A minibinder against a bacterial HicB-like antitoxin

The starting design was a helical minibinder of 74 residues, modelled against a bacterial protein containing a HicB-like antitoxin domain. Every structure and binding outcome described here came from computation rather than experiment.

Target sequence: MTKPKGKRKQRVRKIVTKYTVLIERDEETGQYCVSVPALPGCFTYGDTLEEAITNAEECIRGFLEASQKVGLPIPIEIELPVEALVIDE

Starting binder sequence: SSLFRRSFARMEEKLAKVIKERLKKGDPKEEIISDLRDVYEINVKTNPRIKEELKKEWDKIIADFEELIDELQQ

Predicted starting complex, target first:
Amino acid sequence: MTKPKGKRKQRVRKIVTKYTVLIERDEETGQYCVSVPALPGCFTYGDTLEEAITNAEECIRGFLEASQKVGLPIPIEIELPVEALVIDE
Amino acid sequence: SSLFRRSFARMEEKLAKVIKERLKKGDPKEEIISDLRDVYEINVKTNPRIKEELKKEWDKIIADFEELIDELQQ
């Protein structure tokens, strides 16, 4: 029986997930600055909102690739549907 | 901007934990530093708009981690 080298791979599925992005307009430059709360250090910007969104997708992809190389954990963000009772009156 | 700098500082804290764990596993310093340089290169490739800001911050980060590793291996 061979000793496993490092941690044995568990039953893990690759998950295509989403990440919340924050887009803020810089009032001095008019640029749309993008940050990703789950991925500290993942930043970009665009001259238009559409460009900022496109740049964010590429920045996130690169950040996840880089995280794998250096050993940073890749967080998973999911939406949890939560129902709550709202009392009117 | 201060949001950019704070986000980068948070990333640096997470990296410090990873580097300490890798040193405990026996990863050599040169492999860890090479991976950090790869992170920089990937970030520049996928985010060239902030190349100058990235270079400034990553030069400092890599120098800091080289020093940290040297201190931890004494």

The binder's first helix lay across the target's Pro40 and Gly41 loop, reaching the strand residue Phe43 at one end and Val70 to Leu72 at the other. Its second helix ran along a target helix from Glu58 to Val70. In the following loop, the binder's Asn47 hydrogen-bonded to the target's Thr44 and Phe43 backbone, while Arg49 formed salt bridges with the target's Asp47 and Glu51. Each candidate was made from the best design so far, the incumbent, and compared with it.

The first candidate carried asparagine in place of Ser7, a first-helix residue that hydrogen-bonded to the backbone of the target's Gly41 and rested against Phe43. Following this mutation, the target was predicted to be bound less well than by the incumbent. Asn7 only grazed the target's Ser35, Pro40 and Gly41, and the binder's Leu3 lost its contact with Phe43. The missing hydrogen bond may have contributed, and the starting design was kept.

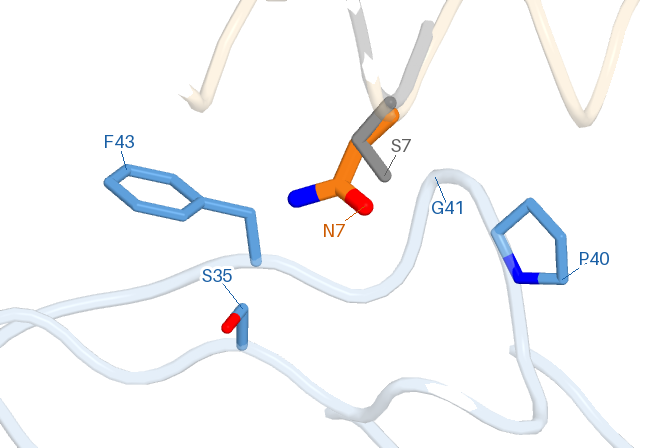
Asparagine (orange) in place of Ser7 (gray), with the target's Ser35, Pro40, Gly41 and Phe43 in blue. Here and below, any dashes link polar atoms that lie close in one sampled model; a bond that most other predictions lack is treated as absent in the text.

The next candidate had leucine in place of Asn43, which barely reached the target's Gly62, Phe63 and Ala66 from the second helix. This variant was expected to leave the binder better able to bind. Leu43 settled against the target's Phe63, although the binder's Leu3 slipped from the target's Phe43. A hydrocarbon side chain probably suited this nonpolar patch better than an amide, which is costly to bury without partners. The candidate became the incumbent.

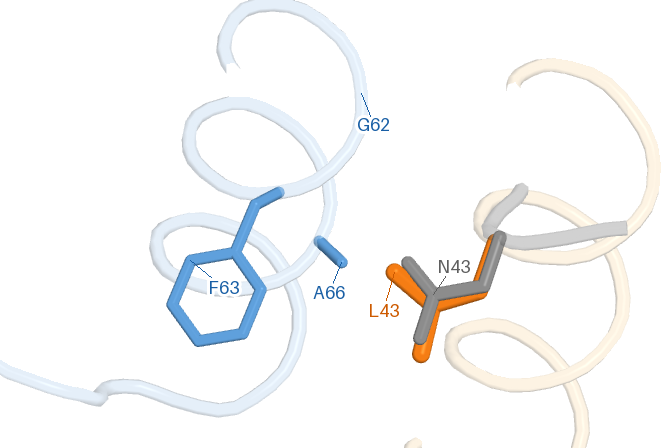
Leucine in place of Asn43, with the target's Gly62, Phe63 and Ala66.

Tryptophan was then tried in place of Asp35, a second-helix residue lying against the target's Val70. What it produced was far weaker predicted binding. The variant could not be placed reliably on the target, so its contacts offered no explanation. The large indole ring may simply not have fitted, and Asp35 stayed.

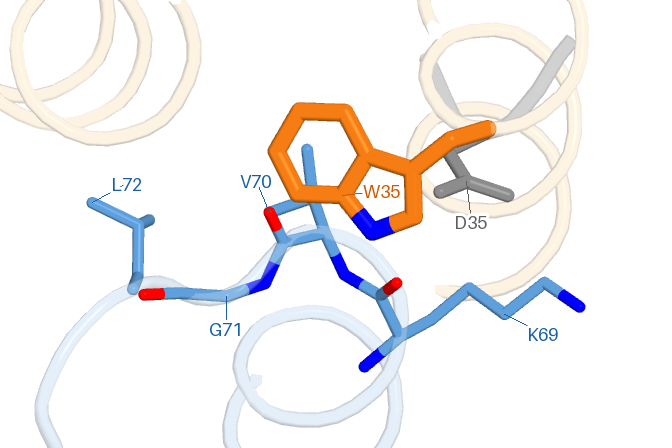
Tryptophan in place of Asp35, laid onto the earlier design's pose, with the target's Lys69, Val70, Gly71 and Leu72.

Another candidate put valine in place of Ile50, a loop residue touching the target's Phe43 and Tyr45. The computed consequence was preserved binding. Val50 met both rings, and the binder's Asn47 gained contact with the target's Cys59. Isoleucine's extra carbon appeared dispensable, but the incumbent was unchanged.

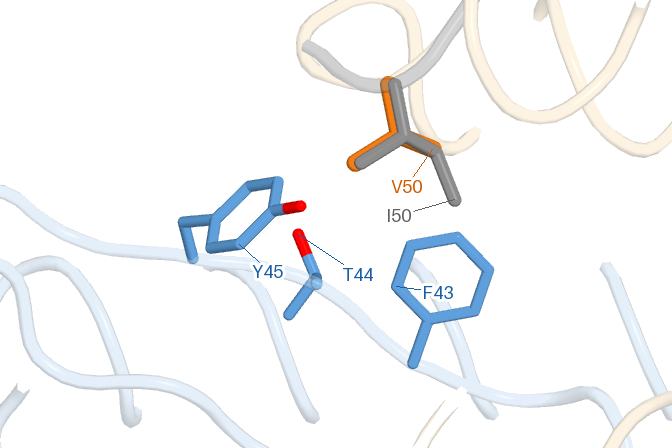
Valine in place of Ile50, with the target's Phe43, Thr44 and Tyr45.

Alanine came next, in place of Val39, which faced the target's Ala66 and Val70 from the second helix. Set against the incumbent, its predicted binding was superior. Ala39 touched only Ala66. Elsewhere, the binder's Asn47 reached the target's Cys59, while Leu36 lost the target's Val70 and Ile50 lost Phe43. Added contact could hardly explain the gain; perhaps the smaller side chain let the two helices sit together more comfortably. This became the incumbent.

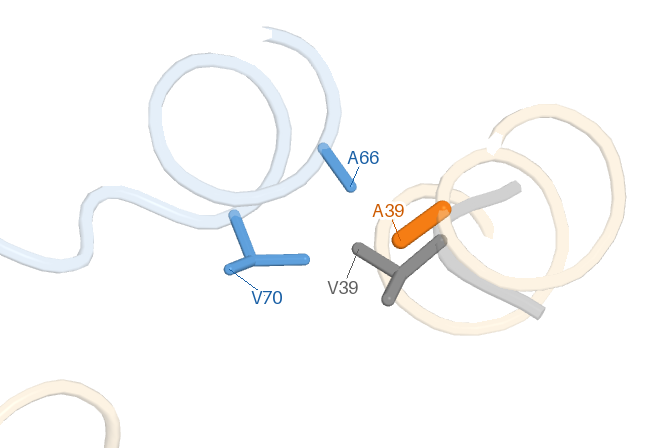
Alanine in place of Val39, with the target's Ala66 and Val70.

The same position then received tyrosine in place of Ala39, whose methyl group rested on the target's Ala66. The result was a large loss of predicted affinity. Tyr39 spread over the target's Ala66, Ser67, Val70 and Leu72. The binder's Phe4 and Phe8 also found new contacts, but Met11 came away from the target's Phe63. The ring probably wedged the interface into a poorer arrangement, consistent with a site that preferred alanine even to valine. Ala39 was retained.

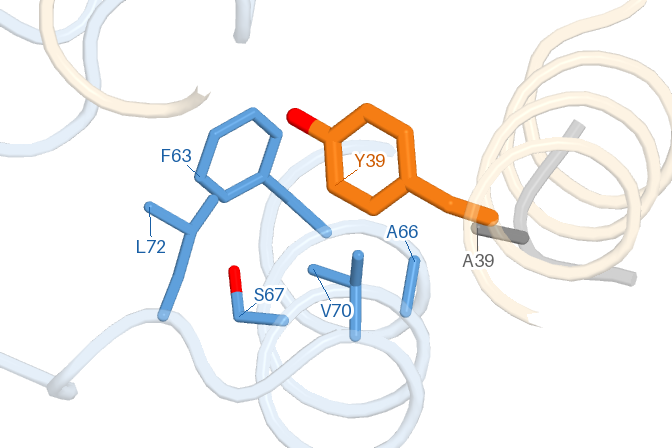
Tyrosine in place of Ala39, with the target's Phe63, Ala66, Ser67, Val70 and Leu72.

In the first helix, arginine was tried in place of Lys14, which lay on the target's Pro40. Following this mutation, the target was expected to be bound about as well as before. Arg14 turned to the target's Leu72 and hydrogen-bonded to the backbone of Pro73. One set of contacts seemed to have been traded for another of similar worth, and Lys14 stayed.

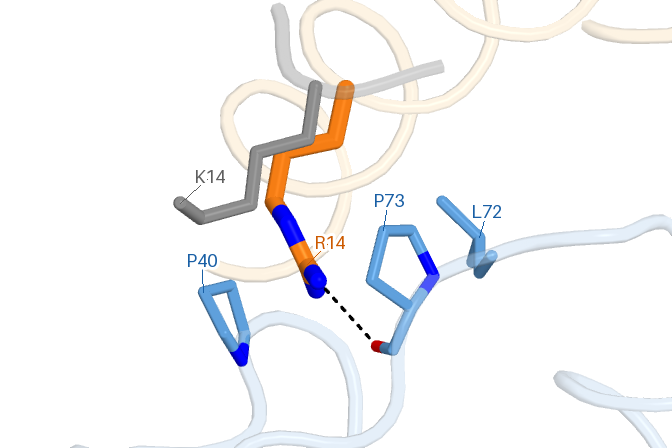
Arginine in place of Lys14, with the target's Pro40, Leu72 and Pro73.

One helical turn earlier, a candidate had glutamate in place of Arg10, another neighbor of the target's Pro40. It was predicted to leave the binder just as able to bind. Glu10 still lay against Pro40, and the binder's Ile50 regained the target's Phe43. The contact probably depended on the side chain's carbon stem rather than its charge. The incumbent stood.

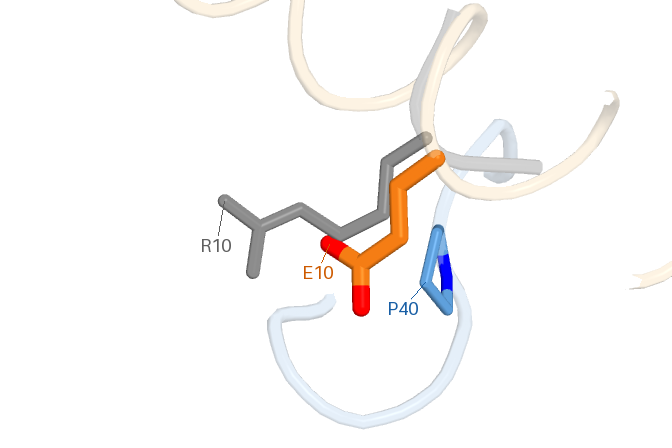
Glutamate in place of Arg10, with the target's Pro40.

The next candidate combined lysine in place of Leu3, asparagine in place of Ser7 and leucine in place of Met11. On the target, Leu3 had brushed Glu24 and Phe43, Ser7 had hydrogen-bonded to Gly41, and Met11 had covered Pro40, Gly41 and Phe63. Together the mutations produced essentially unaltered predicted binding. Lys3 skimmed the target's Phe43, Asn7 leaned on that ring without bonding to Gly41, and Leu11 kept only Phe63. Asparagine's earlier cost may have been offset by its companions or by the changed background. None was carried forward.

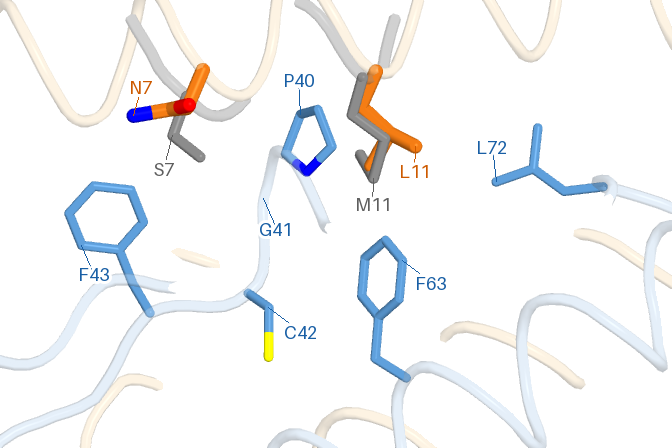
Leucine in place of Met11 and asparagine in place of Ser7, with the target's Pro40, Gly41, Phe43 and Phe63.

Glycine was then put in place of Arg49, the loop residue that in this incumbent lay against the target's Tyr45 and Asn55. The modelled consequence was preserved binding. Gly49 made no lasting contact with the target, suggesting that the arginine had contributed little, perhaps because it was flexible and exposed to water. Arg49 nevertheless remained.

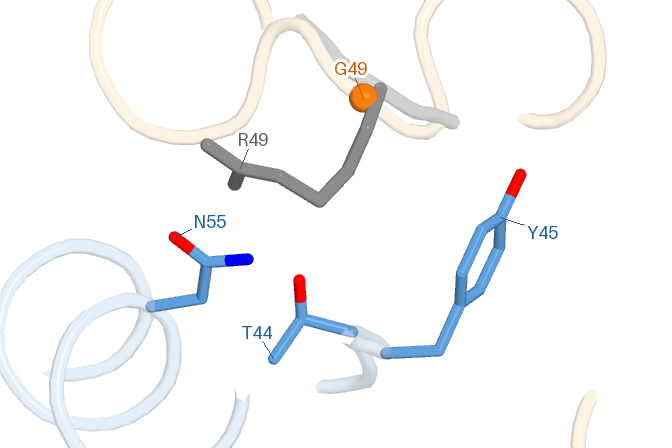
Glycine in place of Arg49, with the target's Thr44, Tyr45 and Asn55.

A further candidate had serine in place of Thr46, which met the target's Glu58 and Gly62 at the end of the second helix. Its predicted binding was indistinguishable from the incumbent's. Ser46 touched the target's Glu58, Cys59 and Gly62 only lightly, so threonine's methyl group seemed to matter little. The mutation was not adopted.

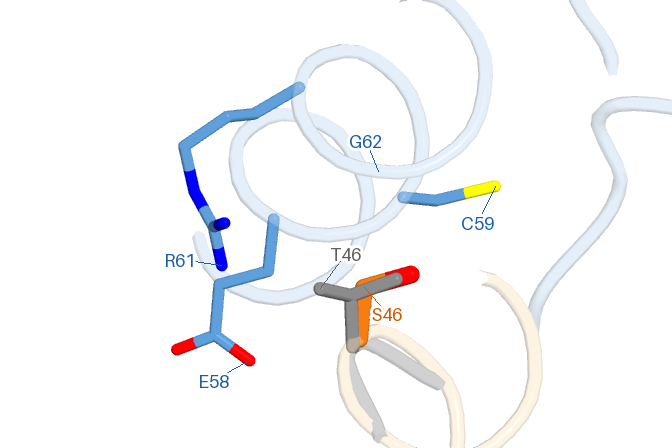
Serine in place of Thr46, with the target's Glu58, Cys59 and Gly62.

Arginine in place of Leu3, glutamine in place of Leu36 and threonine in place of Ile42 were tried together. Both leucines had been marginal, Leu3 near the target's Glu24 and Phe43 and Leu36 near Val70, whereas Ile42 had covered the target's Gly62, Glu65 and Ala66. Predicted affinity fell sharply. Arg3 formed a salt bridge with Glu24, Gln36 stayed marginal, and Thr42 no longer reached Glu65. The binder's Phe8 also lost the target's Gly41, and its Arg22 and Asp35 both lost Val70. Making the second helix more polar may have loosened its seating, though no single mutation could be blamed. The incumbent was kept.

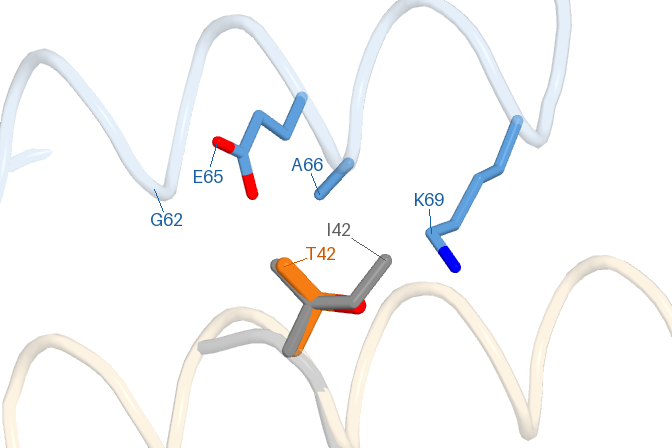
Threonine in place of Ile42, with the target's Gly62, Glu65, Ala66 and Lys69.

Tyrosine was next put in place of Ser7, the hydrogen-bond partner of the target's Gly41 backbone. Following this mutation, the target was predicted to be bound less well. Tyr7 lay against the target's Ser35 and made no bond to Gly41. Its ring was probably too large for so close an approach to the loop, and serine stayed.

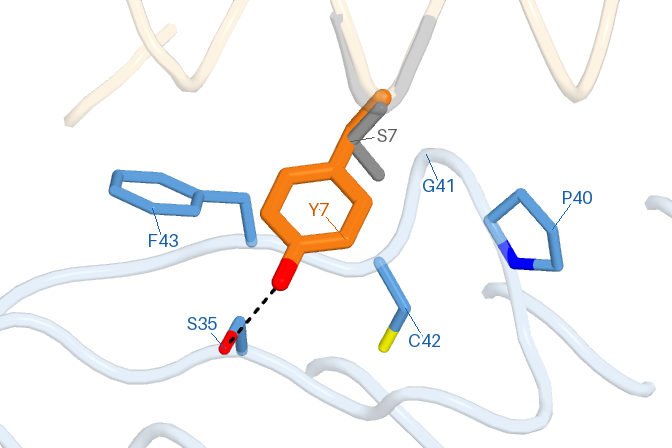
Tyrosine in place of Ser7, with the target's Ser35, Pro40, Gly41 and Phe43.

In the second helix, glutamate was tried in place of Asp38, which formed a salt bridge with the target's Lys69. The variant was expected to leave the binder equally able to bind. Glu38 kept both the contact and the bridge, presumably because the flexible lysine could accommodate either length of acid. The incumbent did not change.

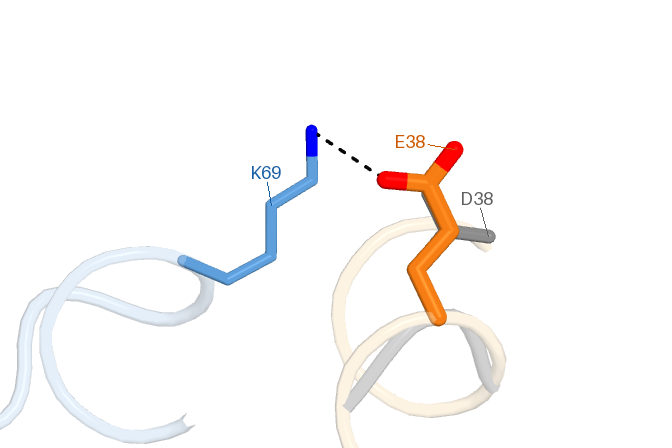
Glutamate in place of Asp38, with the target's Lys69.

Another candidate carried aspartate in place of Ser7, again altering the residue bonded to the target's Gly41. What it produced was much the same predicted binding. Asp7 lay against the target's Pro40 and Gly41 and kept a hydrogen bond to the Gly41 backbone. The binder's Phe8 shifted from Gly41 to the target's Phe43, which Ile50 also reached. That surviving bond may have distinguished aspartate from the similarly sized asparagine. Ser7 was retained.

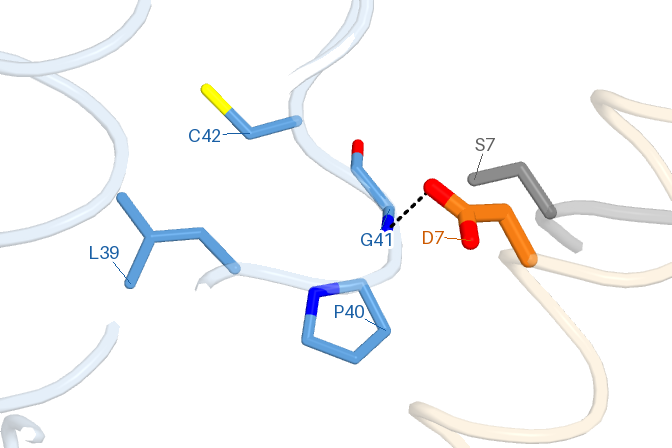
Aspartate in place of Ser7, with the target's Leu39, Pro40, Gly41 and Cys42.

Arginine in place of Leu3, which only brushed the target's Glu24 and Phe43, was then tried alone. The computed consequence was preserved binding. Arg3 again formed a salt bridge with Glu24, apparently worth little at the edge of the interface, and was not adopted. The earlier large loss therefore probably came from Gln36, Thr42 or the combination.

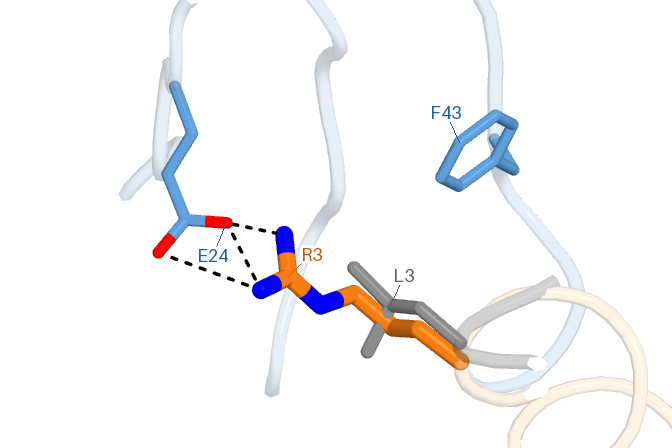
Arginine in place of Leu3, with the target's Glu24 and Phe43.

The next candidate joined leucine in place of Met11, serine in place of Thr46 and alanine in place of Ile50. On the target, Met11 had touched Pro40, Gly41 and Phe63, Thr46 had met Glu58 and Gly62, and Ile50 had rested on Tyr45. Set against the incumbent, its predicted binding was superior. Leu11 lay on the target's Pro40 and Phe63, Ser46 made only light contact, and Ala50 met Phe43. The binder's Arg49 gained a hydrogen bond to the target's Gln31 and a salt bridge with Asp47, while Ser7 lost its main-chain bond to Gly41 but kept its side-chain one. The more compact residues may have let the binder settle better, but the credit could not be divided. This became the incumbent.

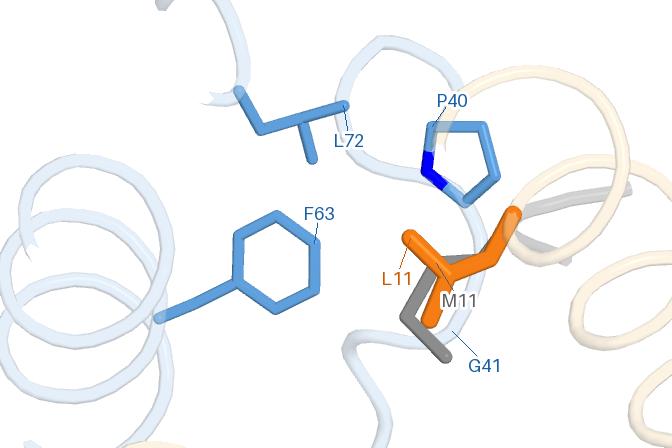
Leucine in place of Met11, with the target's Pro40, Gly41, Phe63 and Leu72.

Threonine was then restored in place of Ser46, which lay loosely by the target's Glu58, Cys59 and Gly62. Predicted affinity stayed level. Thr46 made firmer contact with Glu58 and Gly62 to no evident benefit, suggesting that the preceding gain came from Leu11, Ala50 or both. The incumbent kept its serine.

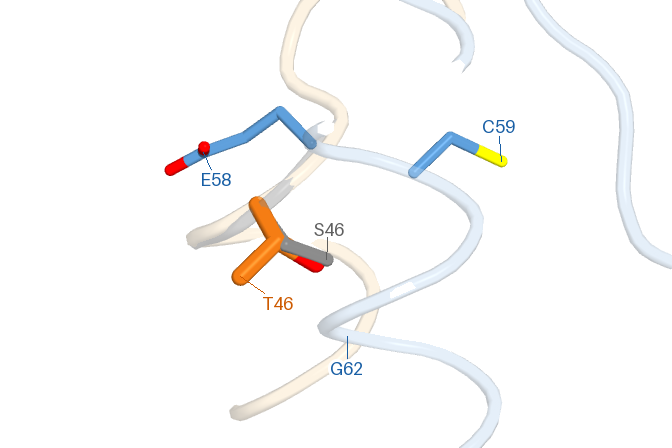
Threonine in place of Ser46, with the target's Glu58, Cys59 and Gly62.

That incumbent was the best design overall, carrying Leu11, Ala39, Leu43, Ser46 and Ala50. Its interface was modelled with confidence, and it was predicted to bind far better than the starting design.

Final binder sequence: SSLFRRSFARLEEKLAKVIKERLKKGDPKEEIISDLRDAYEILVKSNPRAKEELKKEWDKIIADFEELIDELQQ

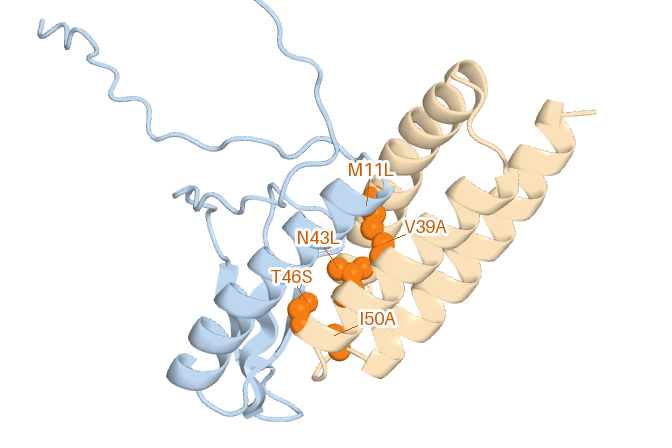
The final complex, with the target in pale blue, the binder in pale orange and the side chains that differ from the start as orange spheres.

For this target, the predictions favored a compact, nonpolar core: leucine at binder position 43 against the target's Phe63, and alanine at 39 against Ala66. Leucine at 11, over the target's Pro40 and Phe63, and alanine at 50, beside Phe43, were favored as part of a combination. Position 7 did best with serine or aspartate bonded to the target's Gly41 backbone. The binder's Phe4 and Phe8 on the target's Phe43, Asn47 by Thr44 and Arg22 by Val70 also carried the modelled interface, though they were never varied. Binder positions 3, 10, 14, 46 and 49 tolerated the changes tried, and either acid served at 38. The predictions disfavored bulky aromatics at 7, 35 and 39, asparagine as a lone change at 7, and a combination that made 36 and 42 polar. Throughout, they rewarded a close fit more than additional contacts.